# Editing a Minibinder Against a DUF6624 Protein

The target is a DUF6624 domain-containing protein from Weeksellaceae, and the sequence used may be just one domain of it.

Target sequence: MKKYGYPGKALVGDTLNTAVWYVIQHSELPIIEKYFPLIEQANKKGEVQTRHVAMMKDRMLMYQGKEQIYGTQGAGRLIIDPETHKEEWINFIWPIKNPEKVNELRRSVGIQMPVEEYAKSMEIDYSKKYTIEEIEKLKKKLDLPSIKTF

Its site combines exposed strands, helices and loops. The starting design, a 68-residue minibinder, pairs its second strand with one of the target's and rests its second helix alongside.

Starting design: MSLAERIRERHRELAEEFGFDPDFALTFDDGDVVFFMEADDEDDDPDSRTFRFYRAFQREVRELLRSR

This is the structural model for those sequences.
């Protein structure tokens, strides 16, 4: 009732649909997977923005351990440097399936900011790009619990 | 208090300060801290509340690491 960032945004018809998207976007993977088709159908009716569909698709792919399409998802992670044994906070853009086309794809779904500017805005060093394999090696090498996947 | 618990606490405090739900689901694995970031859901403005929040949080975590 007073935890309100998204309910306050959800007071208009379009805003109600954004609130539904917002709740699903921030749910666990099974909920996202269950309701993503509804979000796609709402988008076809003009009730959900195409950029929001793209963001949800990327979130779902990331949770599935797969490369994202539009570069809308990033992560911060606490790791232990294997050489110095010091804790380090790293940030990265989650691996992108087709990096050479990502900005074209972003524009096609209404995201004008290039992924490079998005990374800069988040203070992510995008010159370091990870593959799924590299991320899996980081988790295994540090013996830390993995990102929850379903 | 572990470093992971301190990071979670700072996240909650900053989220509240920036007007986000401090209990909103950022996924934290047991014994690990993973913070997922996404593009701003309102516009492509790098000075949006969302980007400012993420920058502030990342800077706070780096500060915690420097101070141990």
């Amino acid at each position: 009732m007073k935890k309100y960032g998204y309910p306050g945004k959800a007071l208009v018809g379009d805003t109600l649909n954004t609130a539904v998207w917002y709740v699903i976007q921030h749910s666990e993977l099974p909920i996202i997977e269950k309701y993503f088709p509804l979000i796609e159908q709402a988008n076809k009716k003009g009730e959900v923005q195409t950029r929001h569909v793209a963001m949800m698709k990327d979130r779902m792919l990331m949770y599935q351990g797969k490369e994202q399409i539009y570069g809308t998802q990033g992560a911060g992670r606490l790791i232990i440097d294997p050489e110095t044994h010091k804790e380090e906070w790293i940030n990265f853009i989650w691996p992108i399936k087709n990096p050479e086309k990502v900005n074209e794809l972003r524009r096609s779904v209404g995201i004008q900011m290039p992924v490079e500017e998005y990374a800069k805005s988040m203070e992510i060093d995008y010159s370091k790009k990870y593959t799924i394999e590299e991320i899996e090696k980081l988790k295994k090498k540090l013996d830390l619990p993995s990102i929850k996947t379903f | 208090m572990s470093l992971a618990e301190r990071i979670r606490e700072r996240h909650r405090e900053l989220a509240e300060e920036f007007g986000f739900d401090p209990d909103f689901a950022l996924t934290f694995d047991d014994g690990d801290v993973v913070f997922f970031m996404e593009a701003d859901d309102e516009d492509d403005d790098p000075d949006s509340r969302t980007f400012r929040f993420y920058r502030a949080f990342q800077r706070e975590v780096r500060e915690l690491l420097r101070s141990r």

All structures and effects on binding described here are computed, not measured in a laboratory. Each trial edits the binder and is compared with the running best, initially the starting design.

## Trial 1: V34I

V34I is predicted to be neutral and is not kept. In the binder's second strand, valine only grazes target G76 and R77, whereas the longer isoleucine packs against R77. Meanwhile binder E38 loses its packing on target M55, so the changes may offset each other.

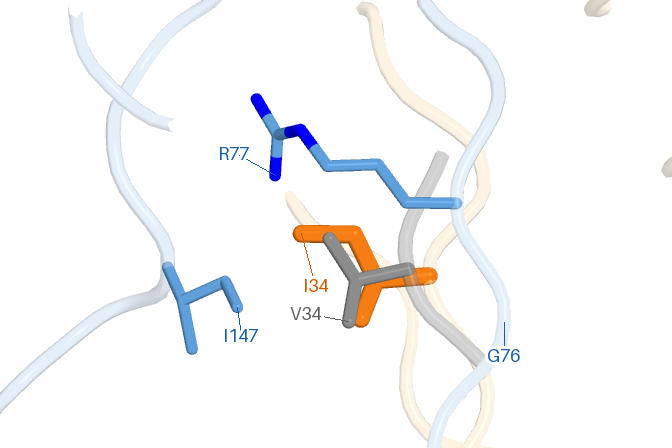
V34I near target G76, R77 and I147, with the old side chain gray, the new one orange and target residues blue. Dashes in these pictures mark polar contacts in a single prediction; the text follows the consensus of the predictions, so the two can differ.

## Trial 2: D43P

D43P is expected to enhance affinity and becomes the running best. The loop aspartate scarcely reaches target R51, but proline packs against it. Proline also restricts the backbone, which may help hold this acidic loop in a suitable shape.

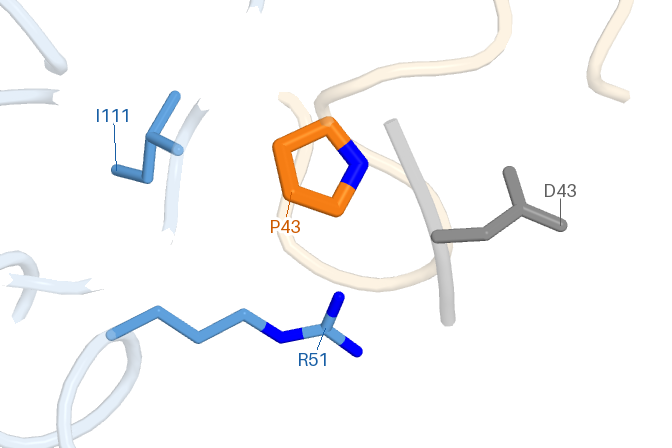
D43P near target R51 and I111, with the old binder overlaid on the new pose.

## Trial 3: V61A

Predicted affinity is lower with V61A, which is discarded. Both side chains contact target W89 from the binder's second helix, but the binder shifts with alanine. A lone methyl group probably covers the broad indole ring less well.

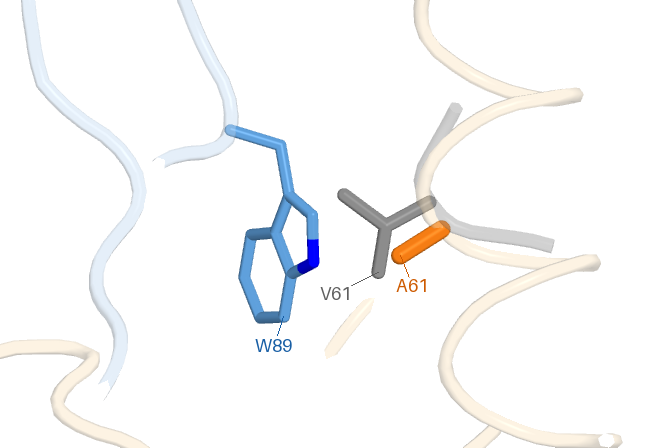
V61A beside target W89.

## Trial 4: F28Q/F51L/R59K/R68E

F28Q/F51L/R59K/R68E is predicted to be strongly deleterious and is dropped. No reliable pose emerges. Binder F51 previously packed among target M113, Y118, S121 and M122, while binder R59 and R68 formed salt bridges with target E123 and E87, respectively. F28 had no stable contact. Reduced packing or the charge reversal could be responsible, but neither is tested alone.

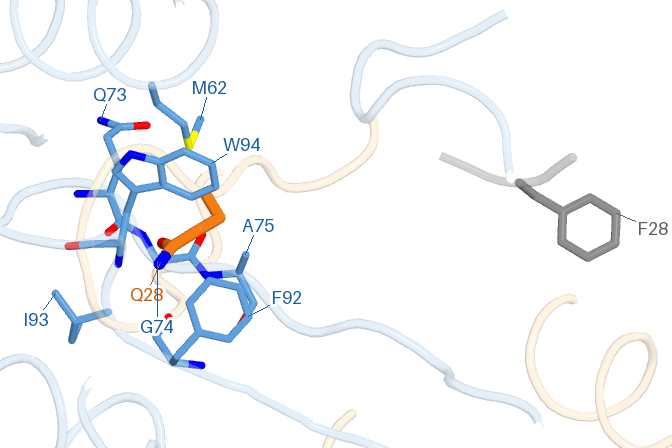
F28Q overlaid on the earlier pose, with target M62, Q73, F92 and W94.

## Trial 5: D32W/D40N/R55Y/Q58V

D32W/D40N/R55Y/Q58V is expected to reduce affinity sharply, so the running best stands. The binder's placement becomes uncertain. Tryptophan cannot retain the salt bridge from binder D32 to target R77, and valine cannot make the hydrogen bonds from binder Q58 to target W89 and the M122 backbone. R55Y also replaces a hydrogen-bond donor to the target's S121 backbone. Any of these may contribute.

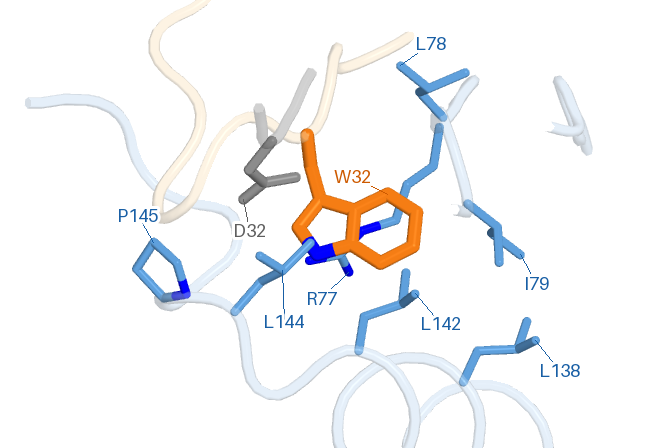
D32W overlaid on the earlier pose, with target R77, L78, L142 and L144.

## Trial 6: Q58N

Q58N is predicted to be deleterious and is not adopted. The shorter amide in the second helix keeps its hydrogen bond to the target's M122 backbone but switches its other partner from target W89 to N91. The exchange seems unfavorable in this design, though the contacts do not show why.

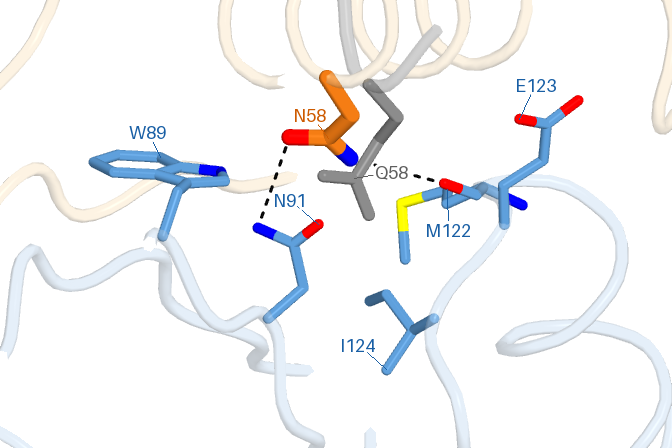
Q58N among target W89, N91 and M122.

## Trial 7: Q58E/R62V

With Q58E/R62V, predicted affinity is much lower, and the pair is rejected. The model finds no dependable pose. Binder R62 had formed a salt bridge and a backbone hydrogen bond with target E123. Removing that positive charge while adding a negative one nearby may create repulsion, and glutamate also lacks glutamine's hydrogen-bond donor.

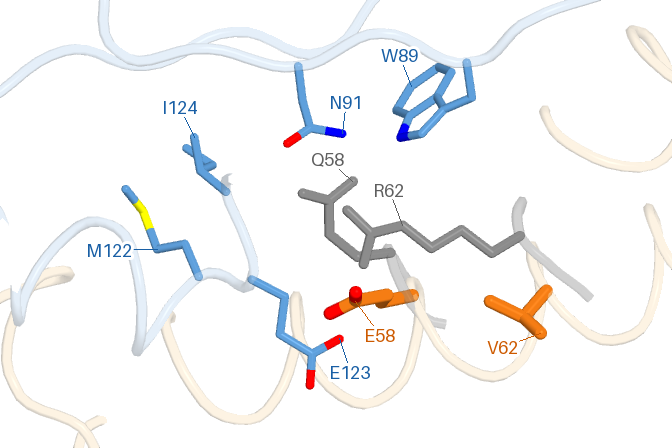
Q58E/R62V overlaid on the earlier pose, with target W89, M122 and E123.

## Trial 8: Q58W/R62H

Q58W/R62H is predicted to be highly deleterious and is left behind. Again the binder has no clear placement. Rigid rings replace the flexible polar side chains that reached target W89, M122 and E123, and crowding by tryptophan is one possible cause.

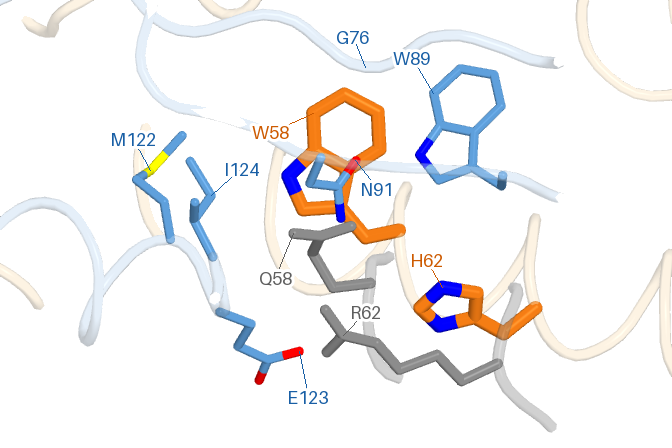
Q58W/R62H with target W89, N91, M122 and E123.

## Trial 9: L65Y

L65Y is expected to reduce affinity greatly and is not retained. Leucine, late in the second helix, packs on target W89, and tyrosine reaches target L78 as well. However, the binder moves, and its Q58 loses the hydrogen bond to W89. The larger ring appears to gain contact at the expense of overall fit.

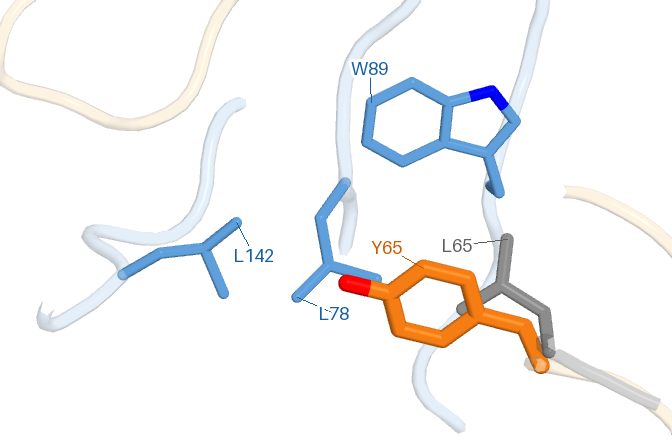
L65Y near target L78, W89 and L142, with the old binder overlaid on the new pose.

## Trial 10: F35A

Predicted affinity is far lower for F35A, and the edit is discarded. Phenylalanine in the pairing strand lay against target G76, and with alanine no convincing pose remains. Glycine has no side chain, so the binder probably has to supply the bulk that fills this space.

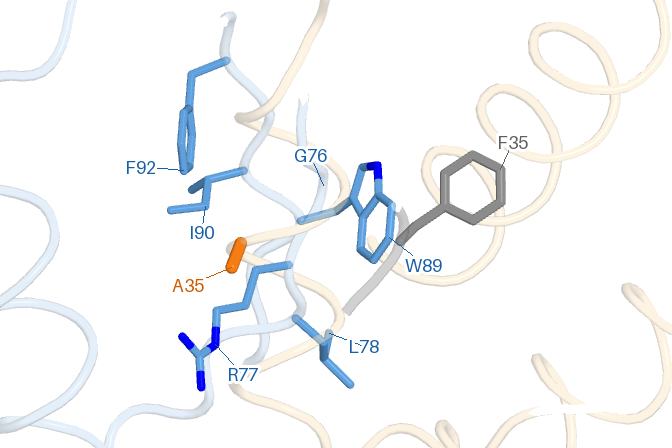
F35A overlaid on the earlier pose, with target G76, L78 and W89.

## Trial 11: F35N/F36M/E38Y/R59I

F35N/F36M/E38Y/R59I is predicted to be severely deleterious and is dropped. The pose is unresolved. A polar group replaces the ring over target G76, and binder R59 gives up the charge that paired with target E123. Tyrosine displaces binder E38, which engaged target Q25, H26 and R59. The individual effects cannot be separated.

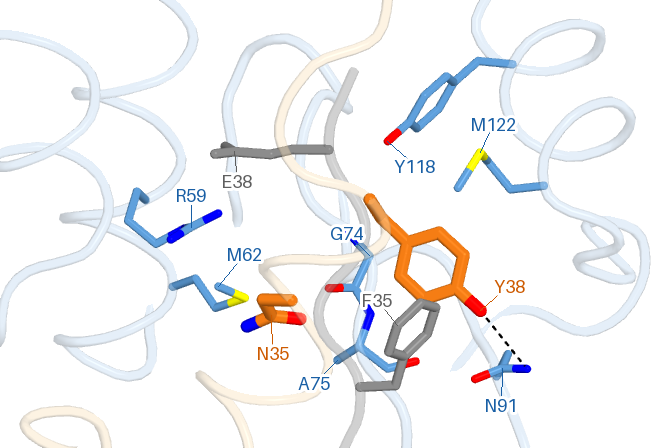
E38Y and F35N with target R59, M62, G74 and Y118.

## Trial 12: D29W/M37I/D40N/F57M

D29W/M37I/D40N/F57M is expected to reduce affinity substantially and is rejected. No trustworthy pose is found. Of the original residues, only binder F57 packed firmly, against target W89, while M37 brushed target Q73 and Y118. Losing the aromatic contact may matter, as may changes within the binder's own fold.

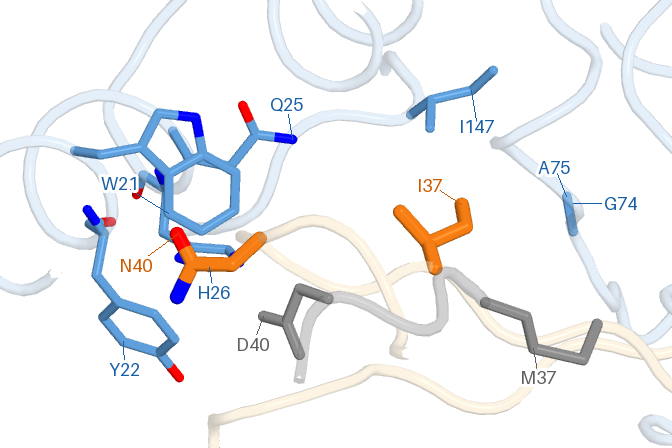
M37I and D40N overlaid on the earlier pose, with target W21, Q25, H26 and G74.

## Trial 13: G31I/M37F/D40Y/R62K

Predicted affinity is much lower with G31I/M37F/D40Y/R62K, leaving the running best unchanged. The binder lacks a settled position. Lysine preserves the charge facing target E123, and the other sites had little or no target contact, so lost contacts explain little. Replacing a loop glycine with branched isoleucine might strain the binder.

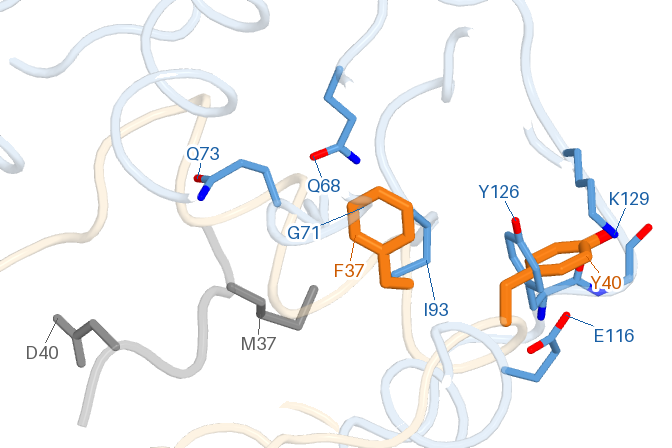
M37F and D40Y overlaid on the earlier pose, with target Q68, Q73, I93 and Y126.

## Trial 14: D29E/F35L/R49V/Q58N

D29E/F35L/R49V/Q58N is predicted to be beneficial, and all four edits join D43P in the running best. The pose shifts. Where phenylalanine lay on target G76, binder L35 forms a backbone hydrogen bond with G76 and packs on target W89. Binder N58 hydrogen-bonds to target N91 and the M122 backbone and packs on E123. Binder positions 29 and 49 have no stable target contact before or after.

Since Q58N alone was predicted to be deleterious, its companions seem to compensate for it or change its setting. Better strand pairing is plausible, but no single edit can be credited.

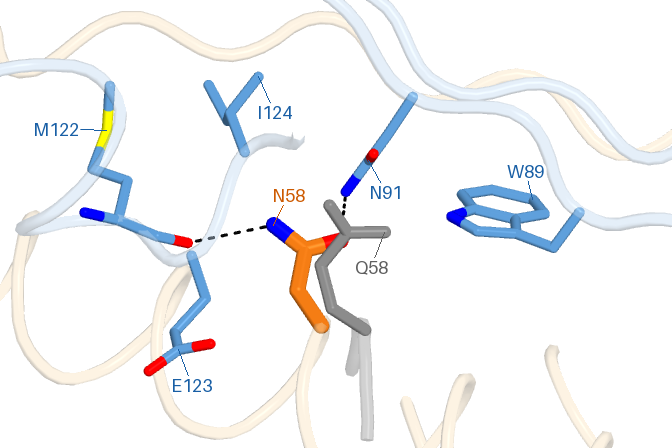
Q58N with target W89, N91, M122 and E123.

## Trial 15: L3F/D44E

L3F/D44E is expected to reduce affinity markedly and is not kept. In the first helix, phenylalanine retains leucine's contact with target L78 but trades E87 for L142. In the loop, glutamate holds target Q112 but loses aspartate's packing on I111 and hydrogen bond to the M113 backbone. The binder shifts, and its A39 loses a hydrogen bond to target Y118. Either larger side chain could be disturbing the fit.

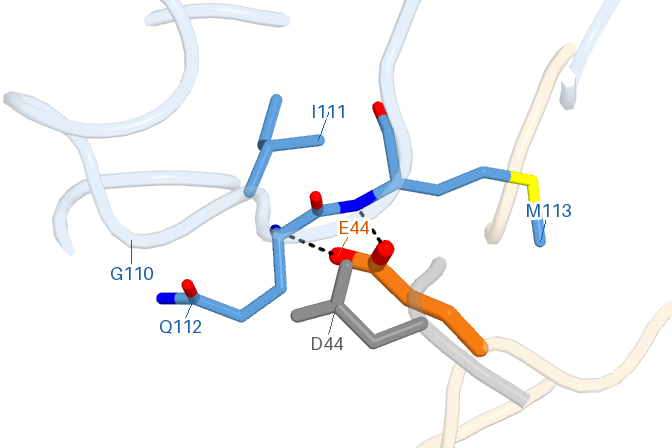
D44E beside target G110, I111, Q112 and M113.

## Trial 16: D40E/R62Q

Predicted affinity is higher with D40E/R62Q, which becomes the running best. Binder D40 packed on target W21 and M55. The longer glutamate keeps W21 and hydrogen-bonds to target H26 and, through a backbone contact, H52. Nearby, binder E42 gains a salt bridge with target R51. Binder Q62 gives up arginine's bonds to target E123 and only skims W89. The loop's gains may outweigh that loss, though neither edit is isolated.

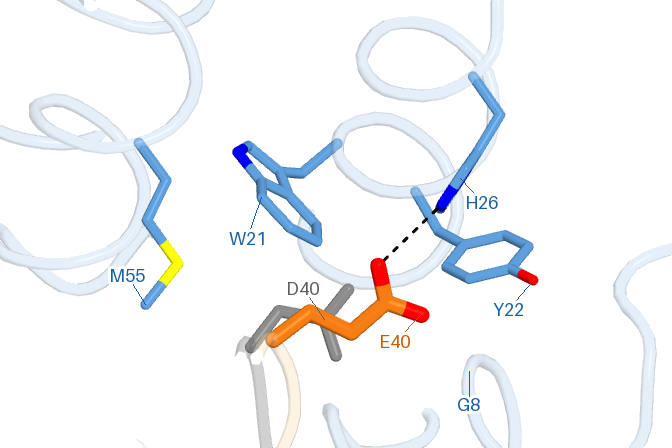
D40E among target W21, Y22, H26 and M55.

## Trial 17: D21Q/D30Q/R59H/R68K

D21Q/D30Q/R59H/R68K is predicted to be strongly deleterious and is discarded. No reliable pose survives. Binder D21 had touched target G5, and R68 had engaged target E87 and E88. Binder R59 is by now the only salt-bridge partner of target E123, so its replacement by shorter, mostly uncharged histidine is one suspect among several.

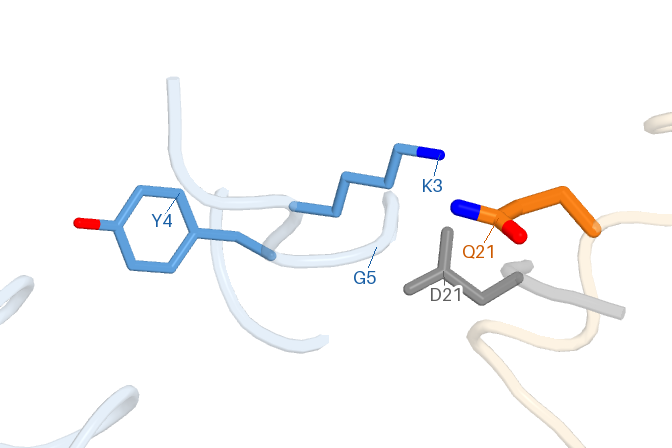
D21Q overlaid on the earlier pose, with target K3, Y4 and G5.

## Trial 18: E42N

E42N is expected to reduce affinity steeply and is rejected. The binder's placement becomes doubtful. Shorter, neutral asparagine cannot keep the loop's salt bridge to target R51, suggesting that this charge pair helps anchor the current design.

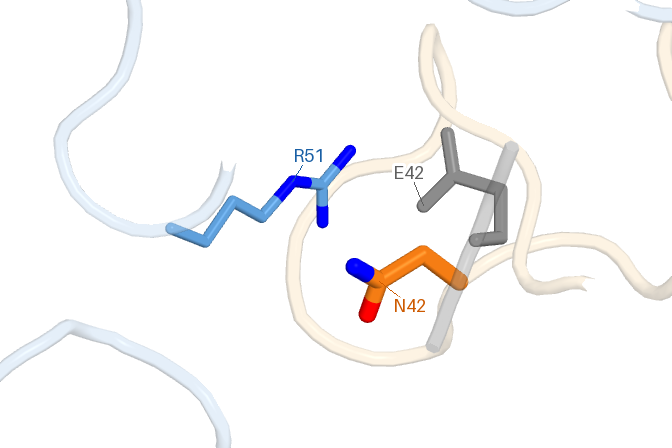
E42N overlaid on the earlier pose, with target R51.

## Trial 19: E38S

Predicted affinity is essentially unchanged by E38S, so the running best stays. The loop glutamate hydrogen-bonded to target Q25 and Q73 and paired with target R59. Serine keeps Q73 and adds the target's T72 backbone. Binder E40 takes over the bonds to Q25 and R59, which probably explains the tolerance.

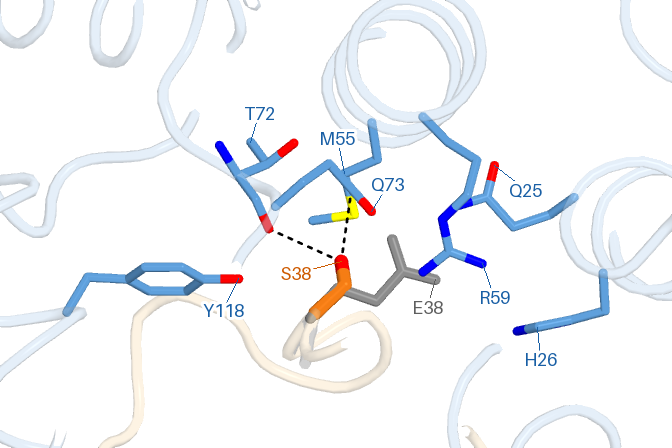
E38S with target Q25, R59, T72 and Q73.

## The final design

The overall best comes from trial 16 and carries D29E/F35L/D40E/D43P/R49V/Q58N/R62Q. Its interface is modelled with confidence, and its predicted affinity is far higher than that of the starting design.

Final design: MSLAERIRERHRELAEEFGFDPDFALTFEDGDVVLFMEAEDEPDDPDSVTFRFYRAFNREVQELLRSR

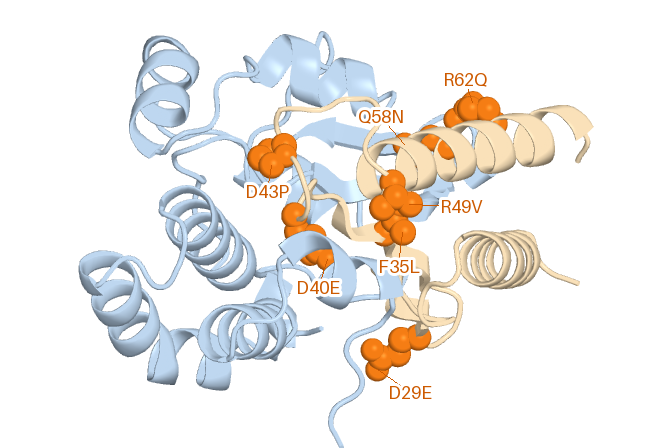
The final complex, with the target pale blue, the binder pale orange and side chains that differ from the start as orange spheres.

## What the target wants from a binder

The predictions favor a strand whose backbone, at binder positions 33, 35 and 37, pairs with target L78, G76 and G74. Position 35 suits a substantial hydrophobic side chain, leucine or phenylalanine. Binder L35, F57, V61 and L65 cover target W89, and this cluster appears sensitive to size: F35A, V61A and L65Y each lower predicted affinity. Binder F51 packs against target M113, Y118 and M122, although it is never tested alone.

In the loop, the predictions favor proline at 43 and glutamate at 42 beside target R51. The best design also has E40 reaching target H26 and D44 bonding to the backbone of target Q112 and M113. Position 38 tolerates serine, apparently because E40 can supply the acid facing target R59.

Along the second helix, the favored designs keep an amide at 58 for the target's M122 backbone and arginine at 59 for target E123, while the arginine at 62 can be given up alongside D40E. The predictions argue against neutralizing position 42, shrinking the core hydrophobic contacts, or adding bulk that displaces the binder.